# Tuning an antibody Fv against a thioredoxin family protein

The starting design was an antibody Fv set against a largely helical, arginine-rich face of a thioredoxin family protein from Actinomycetota.

Target: MKAAQESVRAQVAKRSGKPALIFVGRKRSGPSRRMESLVAWVKVTQKKSLRVVDVDADTNPALVQKLGISMVPALVLVKNRRVLGRLEGRATGRQIDDLIRPHL

Starting Fv: VH: QVQLQQSGPELVKPGASVKISCKASGYRFIHYEINWVKQRPGQGLEWIGRILPFNGKTNYSEKFKGKATLTADKSSSTAYMHLSSLTSVDSAVYFCARGGDFYDDEDIFDYWGQGTSVTVSS VL: DILLTQSPAILSVSPGERVSLSCRASQSVDNYLHWYQQRTNGSPRPLIKYATQSMSGIPSRFSGSGSGTDFTLNINSVESEDIADYFCQQTYDYDVTFGAGTKLELK

In silico complex, binder last:
């Protein structure tokens, strides 16, 4: 069924010392494609301080609704199941850095 | 002094393959996507696809799936395009172009290679 | 794919004239529309990014306008060095597309 899907839900809910950046995107979407590259870079450069969780909006509609996402692509920063901030729509690298930097 | 230097002209037979190189210099190669564009005489520009050298991820135009394969070598700062099963419609000039900067989120192709002419003849 | 329709296909002008080149998208591309110049036997050169923003080093006679589906490249006073093909490009969609171009000629 859903080993990857359970992993995604478990990762979002996981309590840890690190915040999680949840990226919600859609396959073959121009705006999502651009964000994938930015998020991939963040994942590598911040791996000691930040968890990154990739969510496909089309295969995880319930999680998208639970996170309160109205526009894809989106980023939601969480820690201990609390939302610390979000960006909805296409974002720049500077906007992503501004989102995550205060919580690293 | 950003530069994209492409490999030289290719004259090939129908059914053959060709591999075009695009060597980048003057910037940090893994920070920018490399796009590939086809231009036939008397026709406009056709986007073939892109590769992110950081992780090798590719995206292709539907028209070029199965025709083009994009790779990148981080250690030599070189991107490659392999074109397979060549026919006369593949005769064109092929450009590589640098895509957007991750941090600035720019989409324009700001620097282009000089182009590589591929001629498919019997 | 998002179709970009450029008009006119060929434009013949005298030096010093003001020209406007049209690019129309088959659906909204917001401001993800860019303009390029390509001289004979040359590579494309970026002119305008995001519909209206001049690239560094581009002469001030070049300007862009529009959003959504209708876009214009203006050349305020054409110079002989402006003889080239001009292409619009959208980067809104997953698949990048280009217009067929406008060829600018001097009389």
């Amino acid at each position: 069924m859903k080993a990857a899907q359970e992993s995604v839900r478990a990762q979002v809910a996981k309590r840890s010392g690190k915040p999680a950046l949840i990226f919600v995107g859609r396959k073959r979407s121009g705006p999502s494609r651009r964000m994938e590259s930015l998020v991939a870079w963040v994942k590598v450069t911040q791996k000691k301080s930040l968890r990154v969780v990739d969510v496909d909006a089309d295969t995880n509609p319930a999680l998208v609704q639970k996170l309160g996402i109205s526009m894809v692509p989106a980023l939601v920063l969480v820690k201990n199941r609390r939302v610390l901030g979000r960006l909805e729509g296409r974002a720049t690298g500077r906007q992503i850095d501004d989102l995550i930097r205060p919580h690293l | 002094q950003v530069q994209l230097q492409q490999s030289g002209p290719e004259l090939v037979k129908p059914g053959a393959s060709v591999k075009i190189s695009c060597k980048a210099s003057g910037y940090r190669f893994i920070h920018y996507e490399i796009n590939w564009v086809k231009q036939r005489p008397g026709q406009g520009l056709e986007w073939i696809g892109r590769i992110l050298p950081f992780n090798g991820k590719t995206n292709y135009s539907e028209k070029f799936k199965g025709k083009a394969t994009l790779t990148a070598d981080k250690s030599s700062s070189t991107a490659y395009m392999h074109l397979s099963s060549l026919t006369s419609v593949d005769s064109a000039v092929y450009f590589c172009a640098r895509g957007g900067d991750f941090y600035d989120d720019e989409d324009i192709f700001d620097y282009w290679g000089q182009g590589t002419s591929v001629t498919v003849s019997s | 794919d998002i179709l970009l329709t450029q008009s006119p296909a060929i434009l013949s002008v005298s030096p010093g004239e003001r020209v406007s080149l049209s690019c129309r998208a088959s659906q909204s591309v917001d401001n993800y529309l860019h303009w390029y110049q390509q001289r004979t036997n040359g590579s494309p050169r970026p002119l305008i990014k995001y519909a209206t923003q001049s690239m560094s080093g581009i002469p001030s006679r070049f300007s862009g306008s529009g959003s959504g589906t209708d876009f214009t490249l203006n050349i305020n006073s054409v110079e002989s060095e402006d003889i080239a093909d001009y292409f619009c490009q959208q980067t809104y969609d997953y698949d990048v597309t280009f217009g067929a171009g406008t060829k600018l000629e001097l009389k």

HC and LC mark the antibody's heavy and light chains, each numbered sequentially. All structures and binding outcomes here were computed, not measured.

HC Glu33, Asp105 and Asp107 formed salt bridges among target Arg33, Arg34 and Arg90, while LC Asp95 paired with target Arg28. HC Phe54 and Phe102 covered a hydrophobic patch around target Trp41. Each candidate was built on and compared with the template, the best design up to that point.

## 1. HC Arg50Lys and LC Tyr32His

HC Arg50 lay against target Arg33 despite their like charges, and LC Tyr32 against target Arg90. Computed binding went down. HC Lys50 sat near target Arg34 instead, while LC His32 added a hydrogen bond to Arg90. The lysine may have given up useful packing without escaping repulsion.

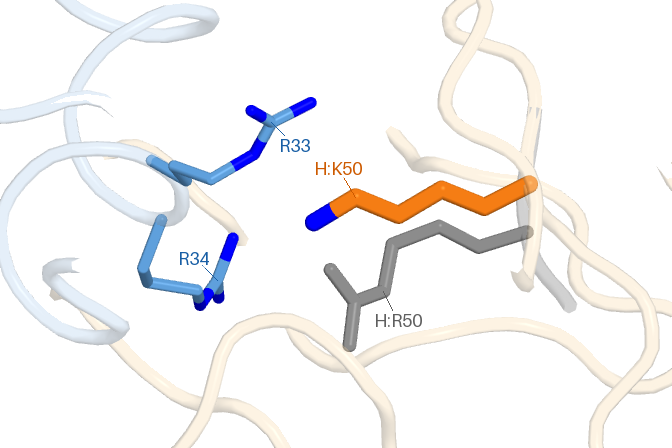
HC Arg50Lys with target Arg33 and Arg34; in close-ups, old side chains are gray, new ones orange and target residues blue. In every panel, a dashed line is a polar contact in that particular model; some don't hold up in repeat predictions, and the text doesn't count them.

## 2. HC Leu52Ile and LC Tyr92Lys

HC Leu52 rested on target Ser37, and LC Tyr92 grazed target Gly30 and Pro31. Predicted affinity decreased sharply. The complex could not be modelled reliably, so contacts offer no explanation, though added positive charge may suit this basic surface poorly.

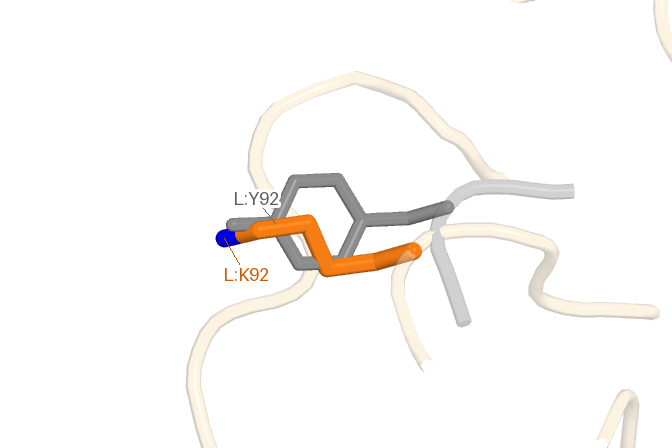
LC Tyr92Lys, with no target residue near enough to draw.

## 3. HC Ile30Leu and HC His31Arg

HC Ile30 had no stable contact, while HC His31 leaned on target Trp41. The pair was computed to be favorable and entered the template. HC Leu30 stayed out of contact, and HC Arg31 still met Trp41. Arginine can lie well against an aromatic ring, but neither mutation was tested alone.

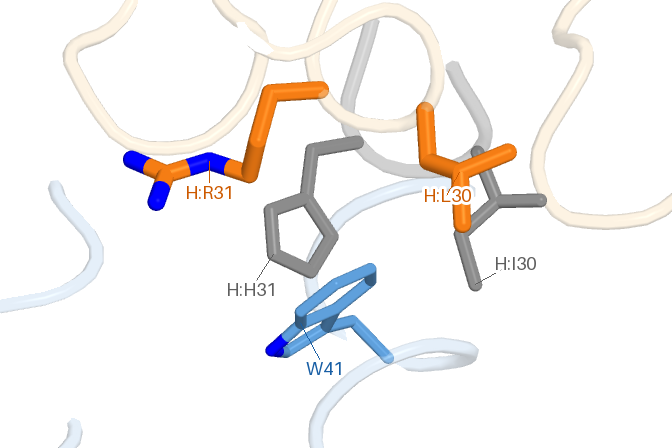
HC His31Arg and Ile30Leu with target Trp41.

## 4. LC Tyr50Trp and LC Tyr94Trp

LC Tyr50 made no lasting contact, and LC Tyr94 packed against target Arg28 and Arg33. Predicted affinity decreased. LC Trp50 only brushed target Arg90, and LC Trp94 kept the same partners. The larger rings apparently added little, though the contacts leave the decline unexplained.

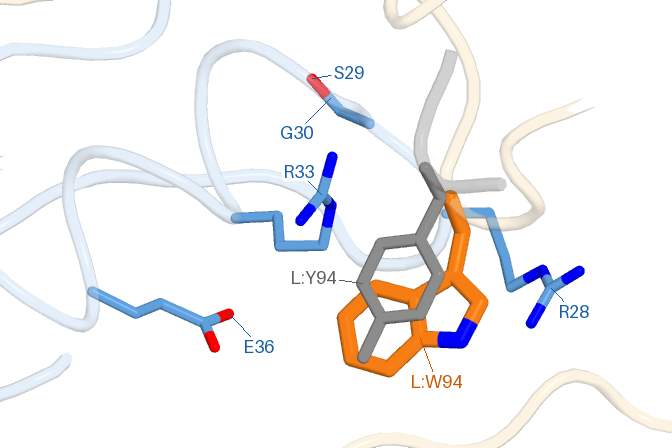
LC Tyr94Trp with target residues including Arg28 and Arg33.

## 5. HC Asp104Pro and LC Tyr92Phe

HC Asp104 had no regular partner, and LC Tyr92 skimmed target Gly30 and Pro31. Computed binding went down steeply. Both new residues made only glancing contact, and the Fv shifted. HC Tyr103 lost its backbone hydrogen bond to target Gly93, and HC Asp105 its salt bridge to Arg90. Proline may have distorted CDR-H3.

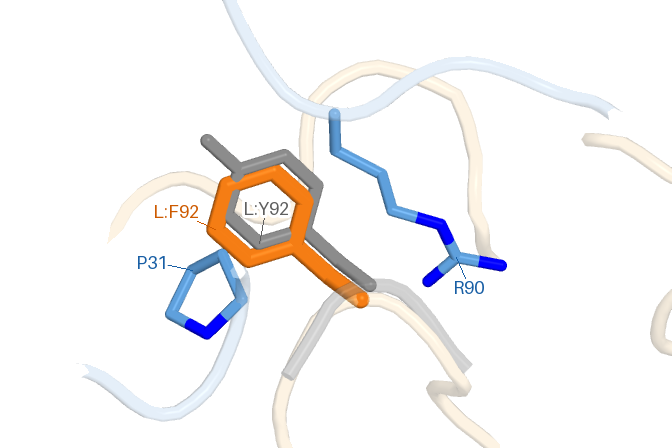
LC Tyr92Phe with target Pro31 and Arg90, the old binder overlaid on the new pose.

## 6. HC Leu52Gly and LC Asp95Ile

HC Leu52 covered target Ser37, and LC Asp95 formed a salt bridge with target Arg28. These mutations were computed to be unfavorable. HC Gly52 lost contact, LC Ile95 hardly reached Arg28, and HC Arg31 came off target Trp41. Lost packing and lost charge pairing could both have contributed.

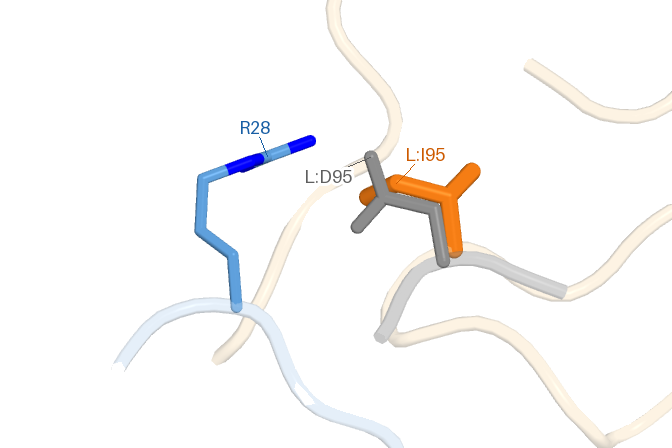
LC Asp95Ile with target Arg28.

## 7. HC Tyr103Lys and LC Tyr94Trp

HC Tyr103 packed against target Gly93 and hydrogen-bonded to its backbone and to target Asp97. LC Tyr94 lay along target Arg28 and Arg33. Predicted affinity went down. HC Lys103 formed a salt bridge with Asp97 but stopped packing on Gly93, and LC Trp94 added a backbone hydrogen bond to Arg33. An exposed ion pair may not repay lost packing, although the tryptophan could also be responsible.

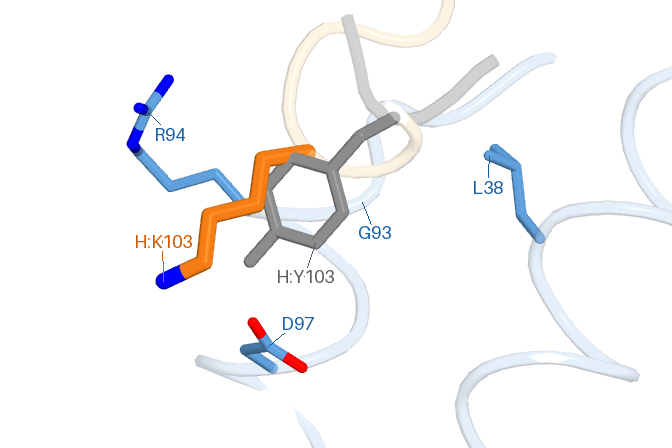
HC Tyr103Lys with target Leu38, Gly93, Arg94 and Asp97.

## 8. HC Asp105Pro and HC Asp107Ser

HC Asp105 and Asp107 formed salt bridges with target Arg90 and Arg34, respectively. The result was a large decrease in predicted affinity. The pose moved, HC Pro105 met target Arg34 and Leu38, and HC Ser107 had no stable partner. Removing both charges while constraining the backbone probably undermined the loop's fit.

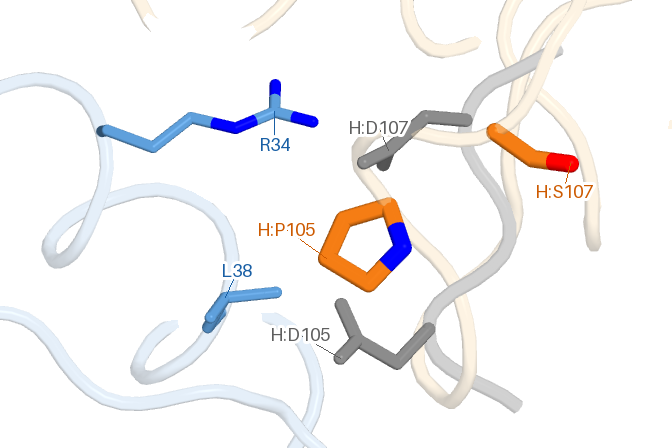
HC Asp105Pro and Asp107Ser with target Arg34 and Leu38, the old binder overlaid on the new pose.

## 9. LC Asp93Ile and LC Asp95Ser

LC Asp93 lightly touched target Arg28 and Gly30, while LC Asp95 paired with Arg28. Computed binding went down. LC Ile93 remained peripheral and LC Ser95 lost contact. As in candidate 6, the missing salt bridge was a plausible cause.

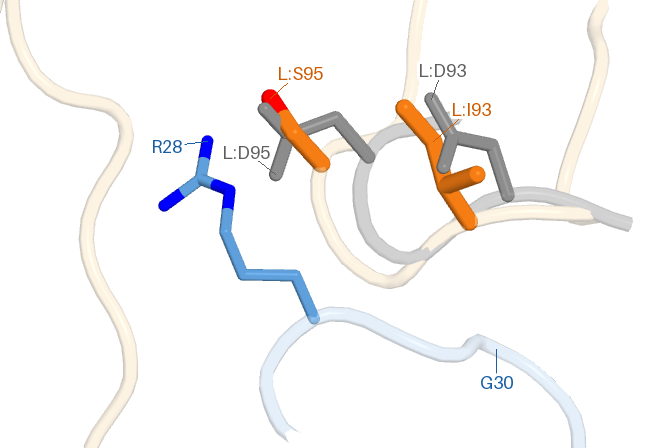
LC Asp93Ile and Asp95Ser with target Arg28 and Gly30.

## 10. HC Phe102Ile and HC Asp105Asn

HC Phe102 contacted target Ser37, Leu38 and Trp41, and HC Asp105 paired with target Arg90. Predicted affinity increased, and both mutations joined the template. HC Ile102 still packed against Ser37 and Trp41. HC Asn105 made a backbone hydrogen bond with Arg90, settled against target Ala91 and bonded to its backbone. A neutral amide may fit that loop better than a carboxylate, though the isoleucine's share is unknown.

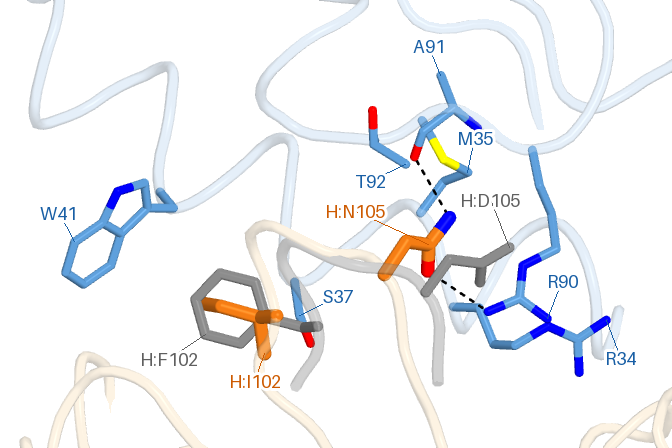
HC Asp105Asn and Phe102Ile with target residues including Ser37, Trp41, Arg90 and Ala91.

## 11. HC Asn105Val and LC Asp93Thr

HC Asn105 hydrogen-bonded to target Arg90 and Ala91, while LC Asp93 grazed target Gly30. The combination was computed to be unfavorable. HC Val105 lost those bonds and packed against target Arg34, and LC Thr93 stayed marginal. Valine's side chain cannot hydrogen-bond, which may explain the decline.

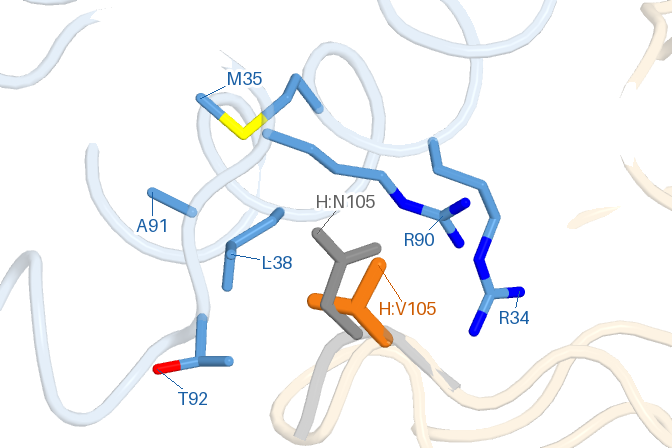
HC Asn105Val with target residues including Arg34, Arg90 and Ala91.

## 12. HC Leu52Asn and HC Tyr103Arg

HC Leu52 sat on target Ser37, and HC Tyr103 spanned target Gly93, Arg94 and Asp97. Down went computed binding. HC Asn52 scarcely reached Ser37. HC Arg103 held Gly93 and formed a salt bridge with Asp97, but no longer packed against Arg94 or Asp97. Again, a new ion pair seemingly failed to offset reduced packing.

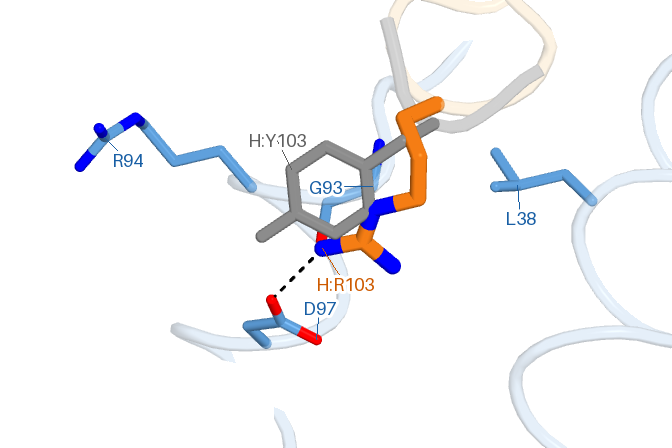
HC Tyr103Arg with target Leu38, Gly93, Arg94 and Asp97.

## 13. HC Leu52Phe and HC Glu106Asp

HC Leu52 packed against target Ser37, whereas HC Glu106 had no consistent contact. Computed binding went up, making this the template. HC Phe52 stayed on Ser37, and HC Asp106 gained a salt bridge with target Arg90 and a backbone hydrogen bond with Arg34. The shorter acid probably placed its charge better, and the ring may have helped too.

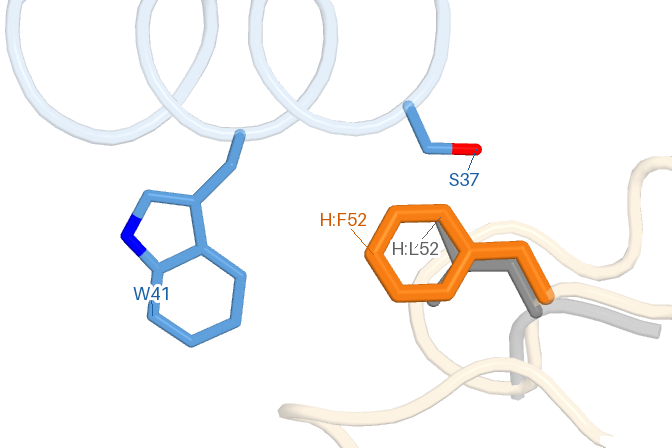
HC Leu52Phe with target Ser37 and Trp41.

## 14. HC Tyr103Leu and LC Tyr92His

HC Tyr103 engaged target Gly93, Arg94 and Asp97, and LC Tyr92 made a backbone hydrogen bond with target Gly30. Predicted affinity was essentially unchanged, so the template stayed. Both replacements kept their backbone-to-backbone bonds. HC Leu103 lost Asp97 but reached target Trp41, suggesting that hydrophobic packing could compensate.

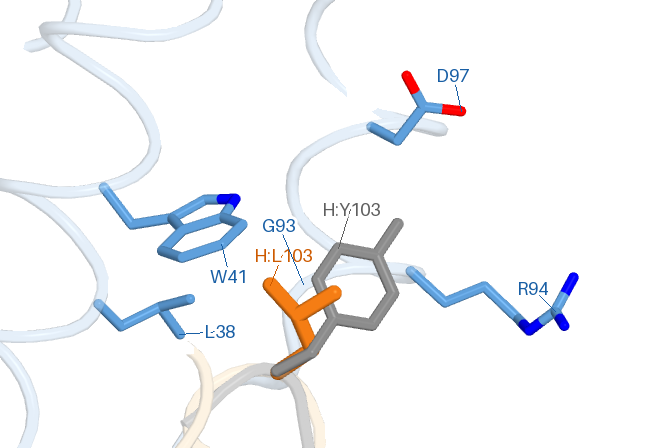
HC Tyr103Leu with target residues including Trp41, Gly93 and Asp97.

## 15. HC Phe54Tyr and LC Tyr94Ile

HC Phe54 covered target Trp41 and Val44, and LC Tyr94 contacted target Arg28 and Arg33. Predicted affinity decreased. HC Tyr54 lost Val44, while LC Ile94 kept its partners, though HC Asn59 left Arg33. The added hydroxyl may have suited the hydrophobic patch poorly.

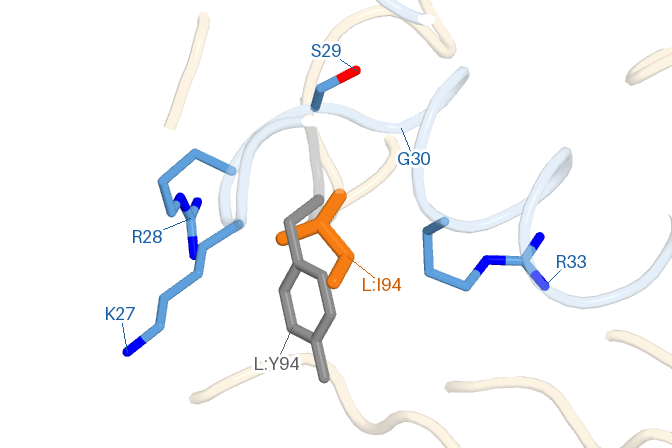
LC Tyr94Ile with target residues including Arg28 and Arg33.

## The resulting design

Candidate 13 was the best overall, with a confidently modelled interface and predicted affinity far above the start. It carried HC Ile30Leu, His31Arg, Leu52Phe, Phe102Ile, Asp105Asn and Glu106Asp, with the LC unchanged.

Final Fv: VH: QVQLQQSGPELVKPGASVKISCKASGYRFLRYEINWVKQRPGQGLEWIGRIFPFNGKTNYSEKFKGKATLTADKSSSTAYMHLSSLTSVDSAVYFCARGGDIYDNDDIFDYWGQGTSVTVSS VL: DILLTQSPAILSVSPGERVSLSCRASQSVDNYLHWYQQRTNGSPRPLIKYATQSMSGIPSRFSGSGSGTDFTLNINSVESEDIADYFCQQTYDYDVTFGAGTKLELK

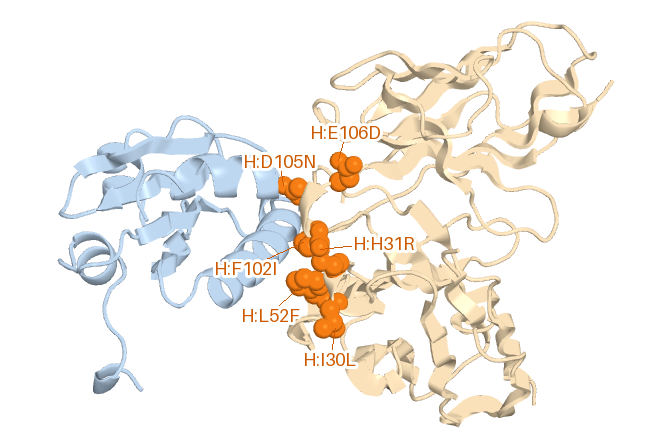
The final complex, with the target pale blue, the binder pale orange and mutated side chains as orange spheres.

## What this target wants

Mutations came in pairs, so individual preferences remain inferences. Along the target helix from Ser37 to Val44, the predictions favor hydrophobic cover from HC Phe52, Phe54 and Ile102, with HC Arg31 against Trp41.

Around target Arg34, Arg90 and Ala91, they favor well-placed acids at HC 33, 106 and 107, alongside a neutral amide at HC 105. HC 103 appears to need its backbone bond to target Gly93 and a bulky, uncharged side chain, tyrosine or possibly leucine. Near target Arg28 and Arg33, the predictions favor keeping HC Arg50, LC Tyr94 and LC Asp95, although the last had no steady salt bridge in the final model.

They disfavor proline at HC 104 or 105, positive charge at HC 103 or LC 92, small or polar residues at HC 52, and extra bulk at LC 94. A new salt bridge alone did not ensure higher predicted affinity.